Side-chain substitutions in a minibinder for dihydroneopterin triphosphate diphosphatase

The target was dihydroneopterin triphosphate diphosphatase from Pseudomonadota, an enzyme of bacterial folate synthesis. The site comprised an aspartate-rich loop and a second loop, bearing proline and leucine, that ran into a strand.

Target sequence: MLKRPVSVLVVIITETGDAAIMQRADDDQFWQSVTGSVESGEDIESAAIRELAEETGLTPKMGRWINMNHSVCYTIRPQWRHRYPSGVVTNTEHWFALVLPKTVPLKLAPLEHLDYRWLTASQAQSQCSSASNAKAIQRLLDSM

Starting minibinder, 66 residues: QSFSDLSEGERILMRKMLTLRLRRFLRSPSEEALEEFEEFLRILMEKFDATEEDVREVIREFFRSQ

This is the structural model for those sequences.
């Protein structure tokens, strides 16, 4: 099934300034926040909540759920374009956050992530592998 | 579906994921880690429609390459 060119990013942070990043199961050098594509017929916020639960076992009511009301657009790499409908060259990523009172254990999806870390938000920002991920963390910190 | 029926891309992905998870297990073996590895294998086999023999062959290749 072809992907929609719409995705979500969910930054997970604590009131004490720790953020979670996870190691991809298919690339052990790549660390990230929760991310995934919006499915056909699914609204964007519902996708963010679904991905959060699938990848970490967390739910919005465990903390303060934030729609950051922000998105970024980037060019889909040529090697991945076959996953999208003909003529689609960009993806739009919508940003969300969950702010928890304190760190908690994550229940990782085994085929998505190998491991996770709780780090200071600054360390998480510097160690996540995507520029948009780092910018999302910074934007959230600026608003707190 | 047997391992030979997977696309080349799917075979490469499955091997990489299994290899990375196997290395993690071998680095810190425990009863809990083994249970996690076995659960990973069940989910992997379902995702790729792979057999136990498909998985064993990847594991054999991993140890042959050490």
């Amino acid at each position: 099934m072809l992907k929609r060119p719409v995705s979500v990013l969910v930054v997970i942070i604590t009131e004490t300034g720790d953020a979670a990043i996870m190691q991809r199961a298919d690339d052990d050098q790549f660390w990230q926040s929760v991310t995934g594509s919006v499915e056909s017929g699914e609204d964007i916020e519902s996708a963010a909540i679904r991905e959060l639960a699938e990848e970490t076992g967390l739910t919005p009511k465990m903390g303060r759920w934030i729609n950051m009301n922000h998105s970024v657009c980037y060019t889909i790499r040529p090697q991945w374009r076959h996953r999208y409908p003909s003529g689609v060259v960009t993806n739009t990523e919508h940003w969300f956050a969950l702010v928890l009172p304190k760190t908690v254990p994550l229940k990782l999806a085994p085929l998505e992530h190998l491991d996770y870390r709780w780090l200071t938000a600054s360390q998480a920002q510097s160690q996540c592998s995507s520029a948009s991920n780092a910018k999302a963390i910074q934007r959230l910190l600026d608003s707190m | 579906q047997s391992f030979s029926d997977l696309s080349e891309g799917e075979r490469i992905l499955m091997r990489k994921m299994l290899t990375l998870r196997l290395r993690r297990f071998l680095r810190s073996p425990s009863e809990e880690a083994l249970e996690e590895f076995e659960e990973f294998l069940r989910i992997l086999m379902e995702k790729f429609d792979a057999t136990e023999e498909d998985v064993r062959e990847v594991i054999r290749e991993f140890f042959r390459s050490q």

All structures and binding effects described here were inferred by computation, and none was observed experimentally.

The binder's first helix met the site through Lys16, Met17, Leu20, Arg21 and Arg24. From its second helix, Phe40, Ile43, Leu44 and Lys47 gathered around target Leu111. Each candidate carried one substitution in the binder and was compared with the baseline, the best design up to that point.

Given Glu32Val, predicted binding stayed about level. Neither side chain at this second-helix position touched the target consistently, which probably made the lost charge unimportant. Binder Leu20 lost its contact with target Asp26 at no evident cost. The starting design remained the baseline.

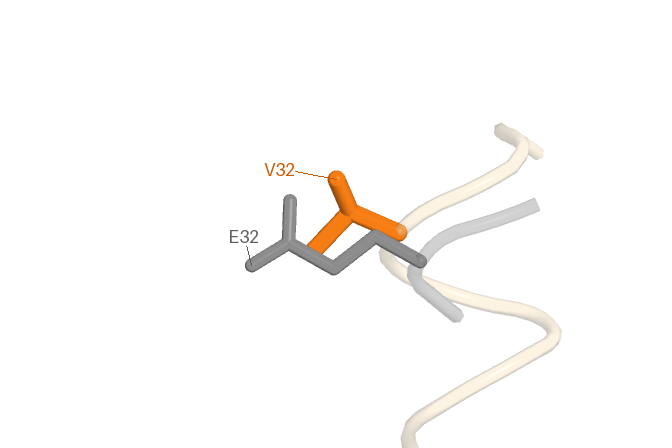
Glu32Val, with the old side chain gray and the new one orange; target residues, blue in other close-ups, are too distant to be drawn. These views use one predicted model apiece and draw its polar contacts as dashes; the text counts only contacts that most of the models share.

After Lys47Arg, the computed affinity was lower, and lysine stayed. It had rested against target Leu111, presumably through its hydrocarbon stem, whereas the candidate could not be placed reliably on the target. Keeping the positive charge was apparently not enough.

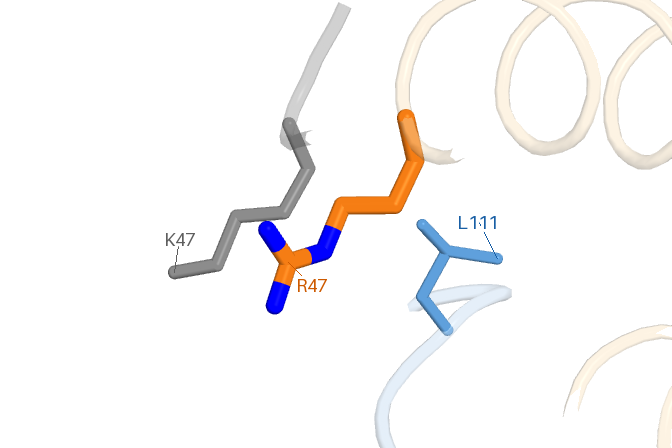
Lys47Arg beside target Leu111.

Consider Leu20Tyr. Relative to the baseline, the modelled affinity was lowered. Leucine had lain against target Asp26 and Asp28, and with tyrosine the binding arrangement became uncertain. An aromatic ring may have fitted this loop poorly, and it was not kept.

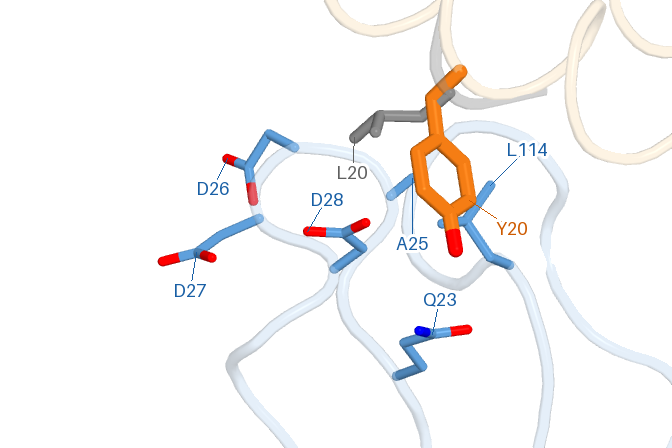
Leu20Tyr laid onto the baseline pose, with target Gln23, Ala25 to Asp28, and Leu114.

With Ile43Val, predicted binding dropped. Isoleucine had touched target Pro110 and Leu111, while the valine candidate gave no dependable complex and was set aside. Being one carbon smaller, valine may have filled the space against this nonpolar pair less well.

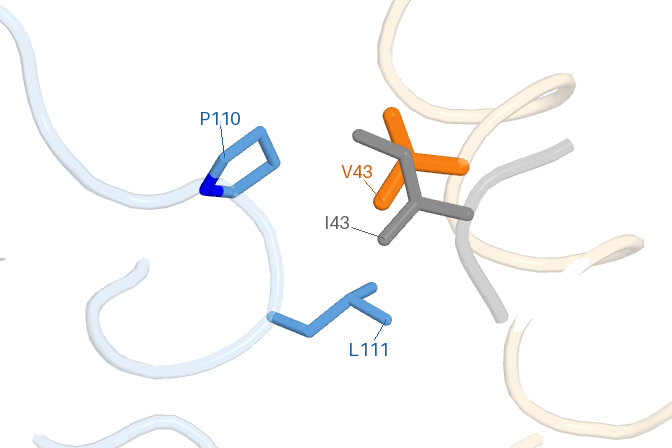
Ile43Val with target Pro110 and Leu111.

After Phe40Leu, the expected affinity was lower, so phenylalanine remained. Its ring had also met target Pro110 and Leu111, and without it the binder's position was unresolved. Aromatic faces often pack well against proline, an advantage leucine may have lacked.

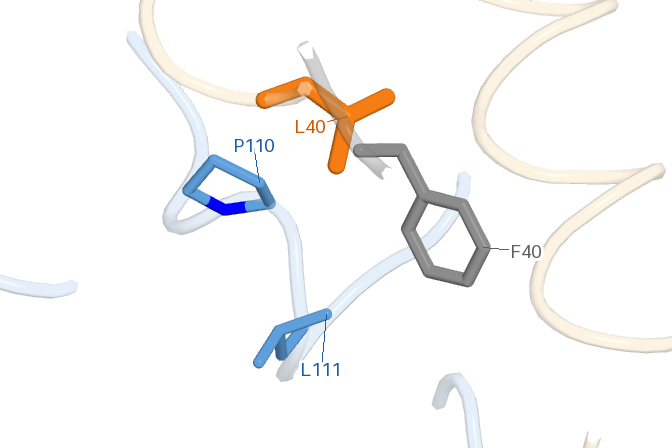
Phe40Leu with target Pro110 and Leu111.

Next came Arg21Leu, which lowered the predicted affinity. Arginine had hydrogen-bonded to the backbone of target Pro110 and His113 and leaned on Leu114. A leucine side chain cannot form hydrogen bonds, a plausible reason why no convincing complex emerged. Arginine was retained.

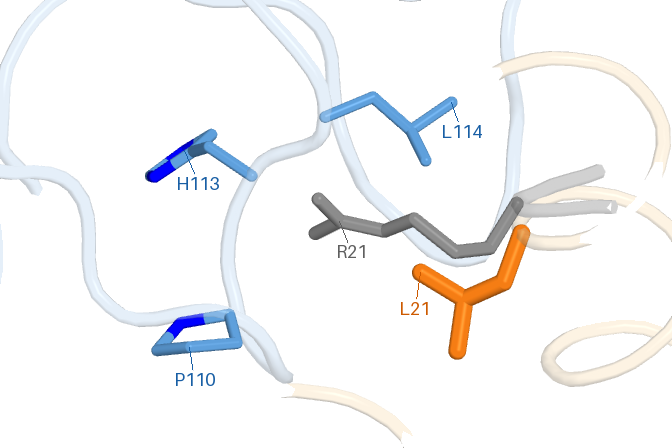
Arg21Leu laid onto the baseline pose, with target Pro110, His113 and Leu114.

Given Arg21Lys, modelled binding also dropped, with no reliable placement and no change of baseline. Lysine kept the charge but was shorter and lacked the flat guanidinium group. Together, these two candidates suggested that the target backbone called for arginine's reach and arrangement of hydrogen-bond donors.

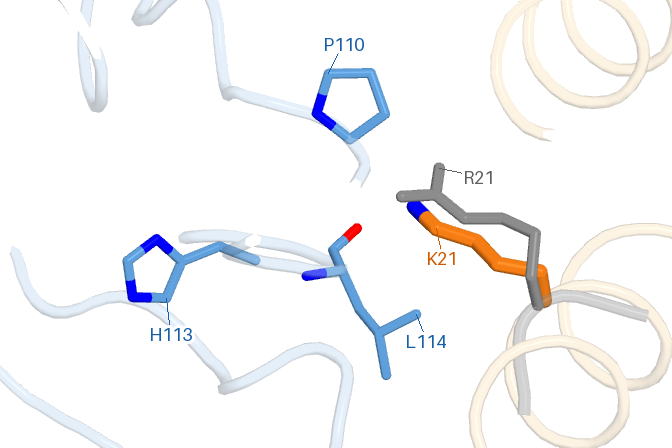
Arg21Lys overlaid on the baseline pose, with target Pro110, His113 and Leu114.

After Leu20Glu, the computed affinity was lower, and the candidate was discarded. It put a negative charge where leucine had touched target Asp26 and Asp28. Repulsion was a reasonable explanation, although the complex was too uncertain to show it.

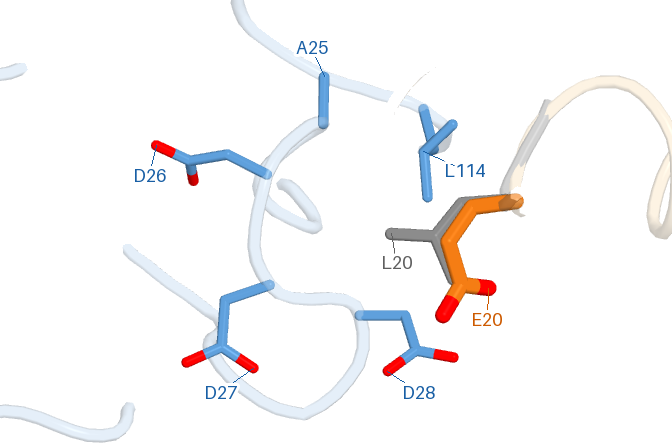
Leu20Glu laid onto the baseline pose, with target Ala25 to Asp28 and Leu114.

Consider Ile43Phe. The predicted affinity was lowered, and the baseline stood. No trustworthy contacts replaced those of isoleucine with target Pro110 and Leu111. Since valine had also fared worse, the position seemed to accept only a narrow range of sizes.

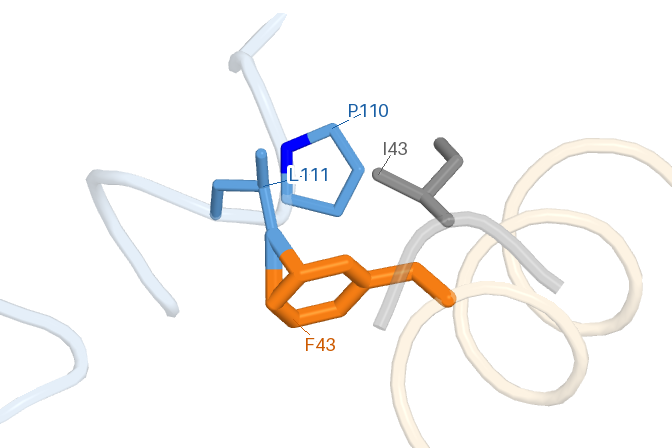
Ile43Phe beside target Pro110 and Leu111.

With Lys47Met, expected binding fell, so lysine again stayed. Methionine offered a similarly flexible but uncharged chain for the contact with target Leu111, yet the binder found no well-defined position. Lysine's shape and charge may both have mattered, though its packing contact alone did not explain the result.

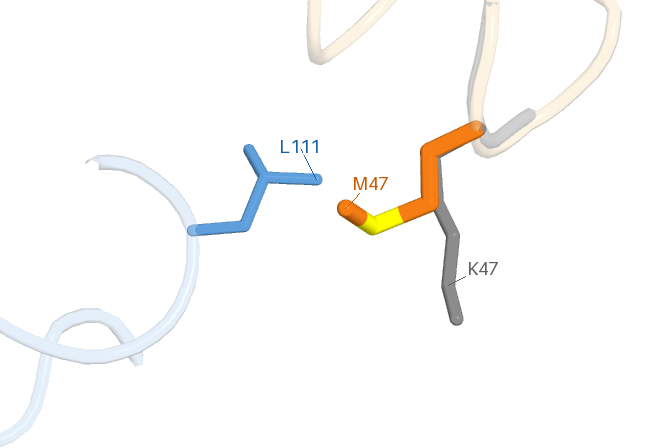
Lys47Met overlaid on the baseline pose, beside target Leu111.

After Leu20Trp, the modelled affinity was lower, and leucine was kept. Its packing against target Asp26 and Asp28 gave way to an uncertain complex. Like tyrosine, tryptophan was perhaps too bulky for the space beside the acidic loop.

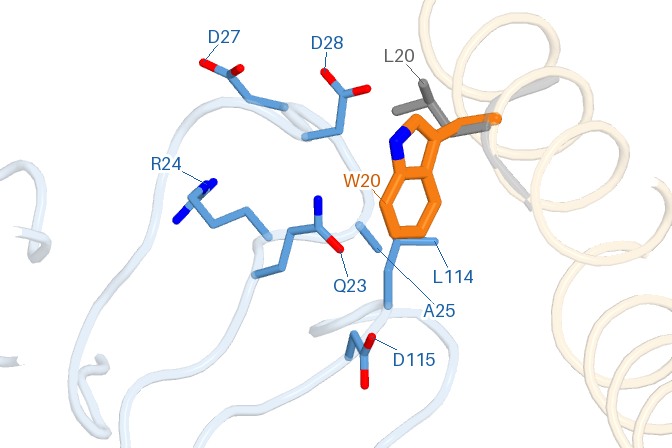
Leu20Trp laid onto the baseline pose, among target residues including Gln23, Asp27, Asp28, Leu114 and Asp115.

Next came Ile43Leu, which greatly raised the predicted affinity and became part of the baseline. Leucine touched target Pro110 and Leu111 just as isoleucine had, so its partners did not explain the gain. Moving the branch one carbon outward may have improved the fit at the same volume, and leucine also generally suits a helix better.

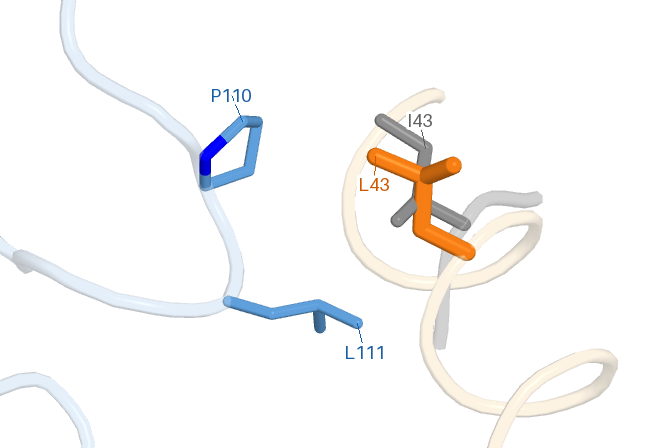
Ile43Leu with target Pro110 and Leu111.

Given Lys47Arg on the new baseline, computed binding dropped sharply. Lysine had still touched target Leu111, and arginine again left the binder's placement in doubt. Leu43 had apparently not made the broader charged group acceptable, and lysine remained.

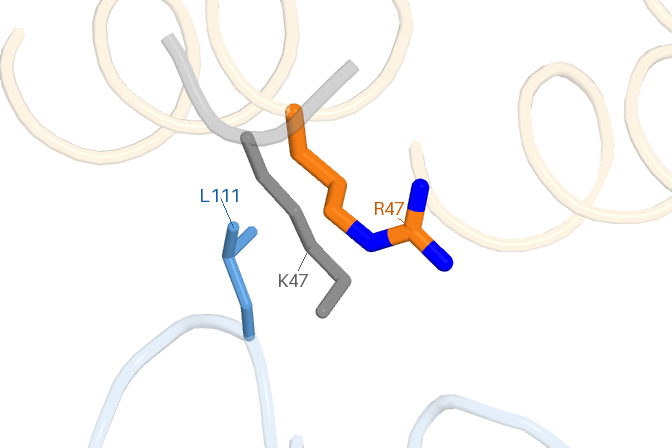
Lys47Arg in the Leu43 binder, beside target Leu111.

After Leu20Gly, the predicted affinity was far lower. In this baseline, leucine lay against target Asp26, Asp27 and Asp28. Glycine removed that side chain and may also have loosened the helix. The candidate yielded no reliable complex and was dropped.

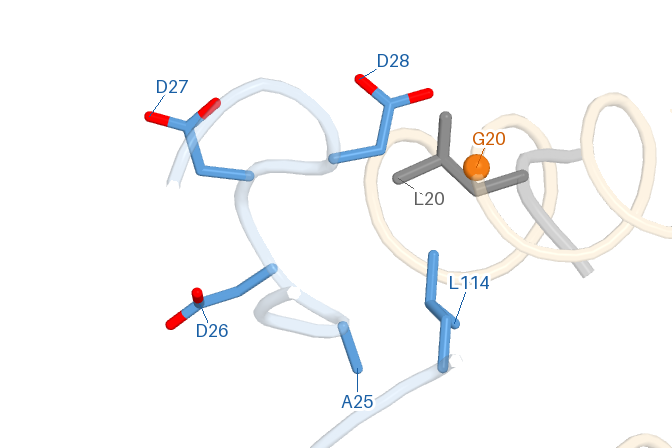
Leu20Gly with target Ala25 to Asp28 and Leu114.

Consider Met17His. Relative to the baseline, the expected affinity was greatly lowered, so methionine stayed. It had spanned both target loops, touching Ala25, Asp26 and Leu111, while histidine left the binding mode unresolved. A shorter, more polar ring probably could not replace that flexible nonpolar bridge.

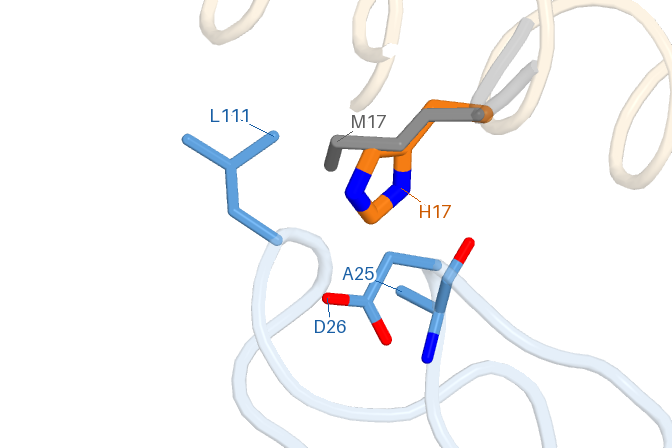
Met17His laid onto the baseline pose, with target Ala25, Asp26 and Leu111.

With Phe40Ile, modelled binding dropped, and the substitution was not kept. Isoleucine preserved the contact with target Pro110 but lost Leu111, and binder Leu20 also lost touch with target Asp27. As with leucine at position 40, a smaller aliphatic group seemed unable to stand in for the ring.

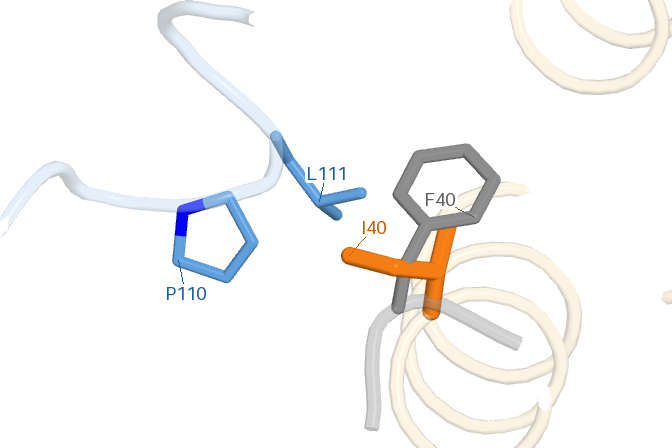
Phe40Ile beside target Pro110 and Leu111.

After Arg24His, the predicted affinity was far higher, and the candidate became the baseline. Arginine had touched target Leu114, hydrogen-bonded to its backbone and formed a salt bridge with Asp115. Histidine preserved the Leu114 interactions and packed against Asp115 without the salt bridge. Elsewhere, binder Arg23 gained a salt bridge with target Asp28, while binder Lys16 stopped packing against target Asp26 but kept its hydrogen bond to that residue's backbone. The compact ring may have let the helix settle more favorably, though the contacts did not single out a cause.

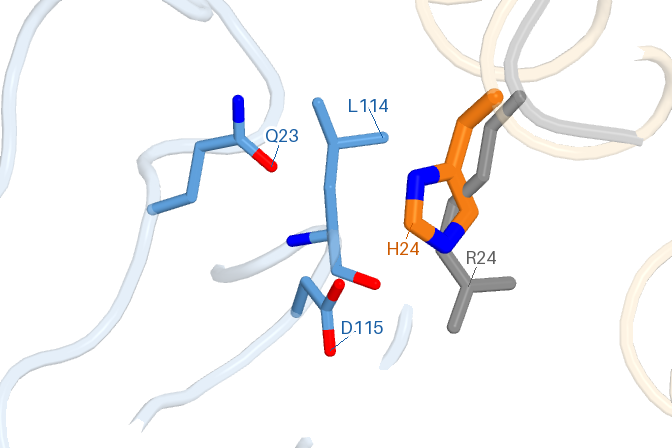
Arg24His with target Gln23, Leu114 and Asp115.

The best design overall was Arg24His/Ile43Leu, predicted to bind far better than the starting design, with a confidently modelled interface.

Final sequence: QSFSDLSEGERILMRKMLTLRLRHFLRSPSEEALEEFEEFLRLLMEKFDATEEDVREVIREFFRSQ

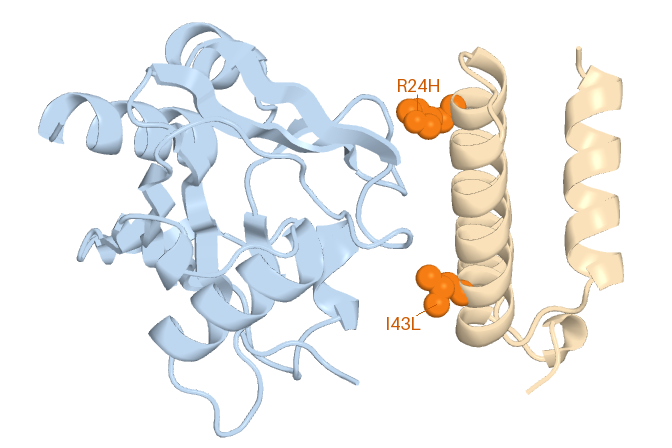
The final complex, with the target pale blue, the binder pale orange, and the substituted side chains His24 and Leu43 as orange spheres.

Around target Pro110 and Leu111, the predictions favored closely fitted packing from the binder's second helix: an aromatic Phe40, leucine at 43 and lysine at 47, alongside Leu44, which was never varied. On the first helix, they favored a flexible Met17 between the loops, a medium-sized nonpolar Leu20 against the acidic loop, Arg21 to bond with the backbone of target Pro110 and His113, and a compact His24 against target Leu114 and Asp115. Binder Lys16 and Arg23 added polar links to the acidic loop, though neither was tested by substitution.

The predictions disfavored aromatic, acidic or absent side chains at binder position 20, histidine at 17, leucine or lysine at 21, smaller aliphatic groups at 40, valine or phenylalanine at 43, and arginine or methionine at 47. Preserving charge or nonpolar character was often insufficient, and this site appeared to select for the particular shape of each side chain.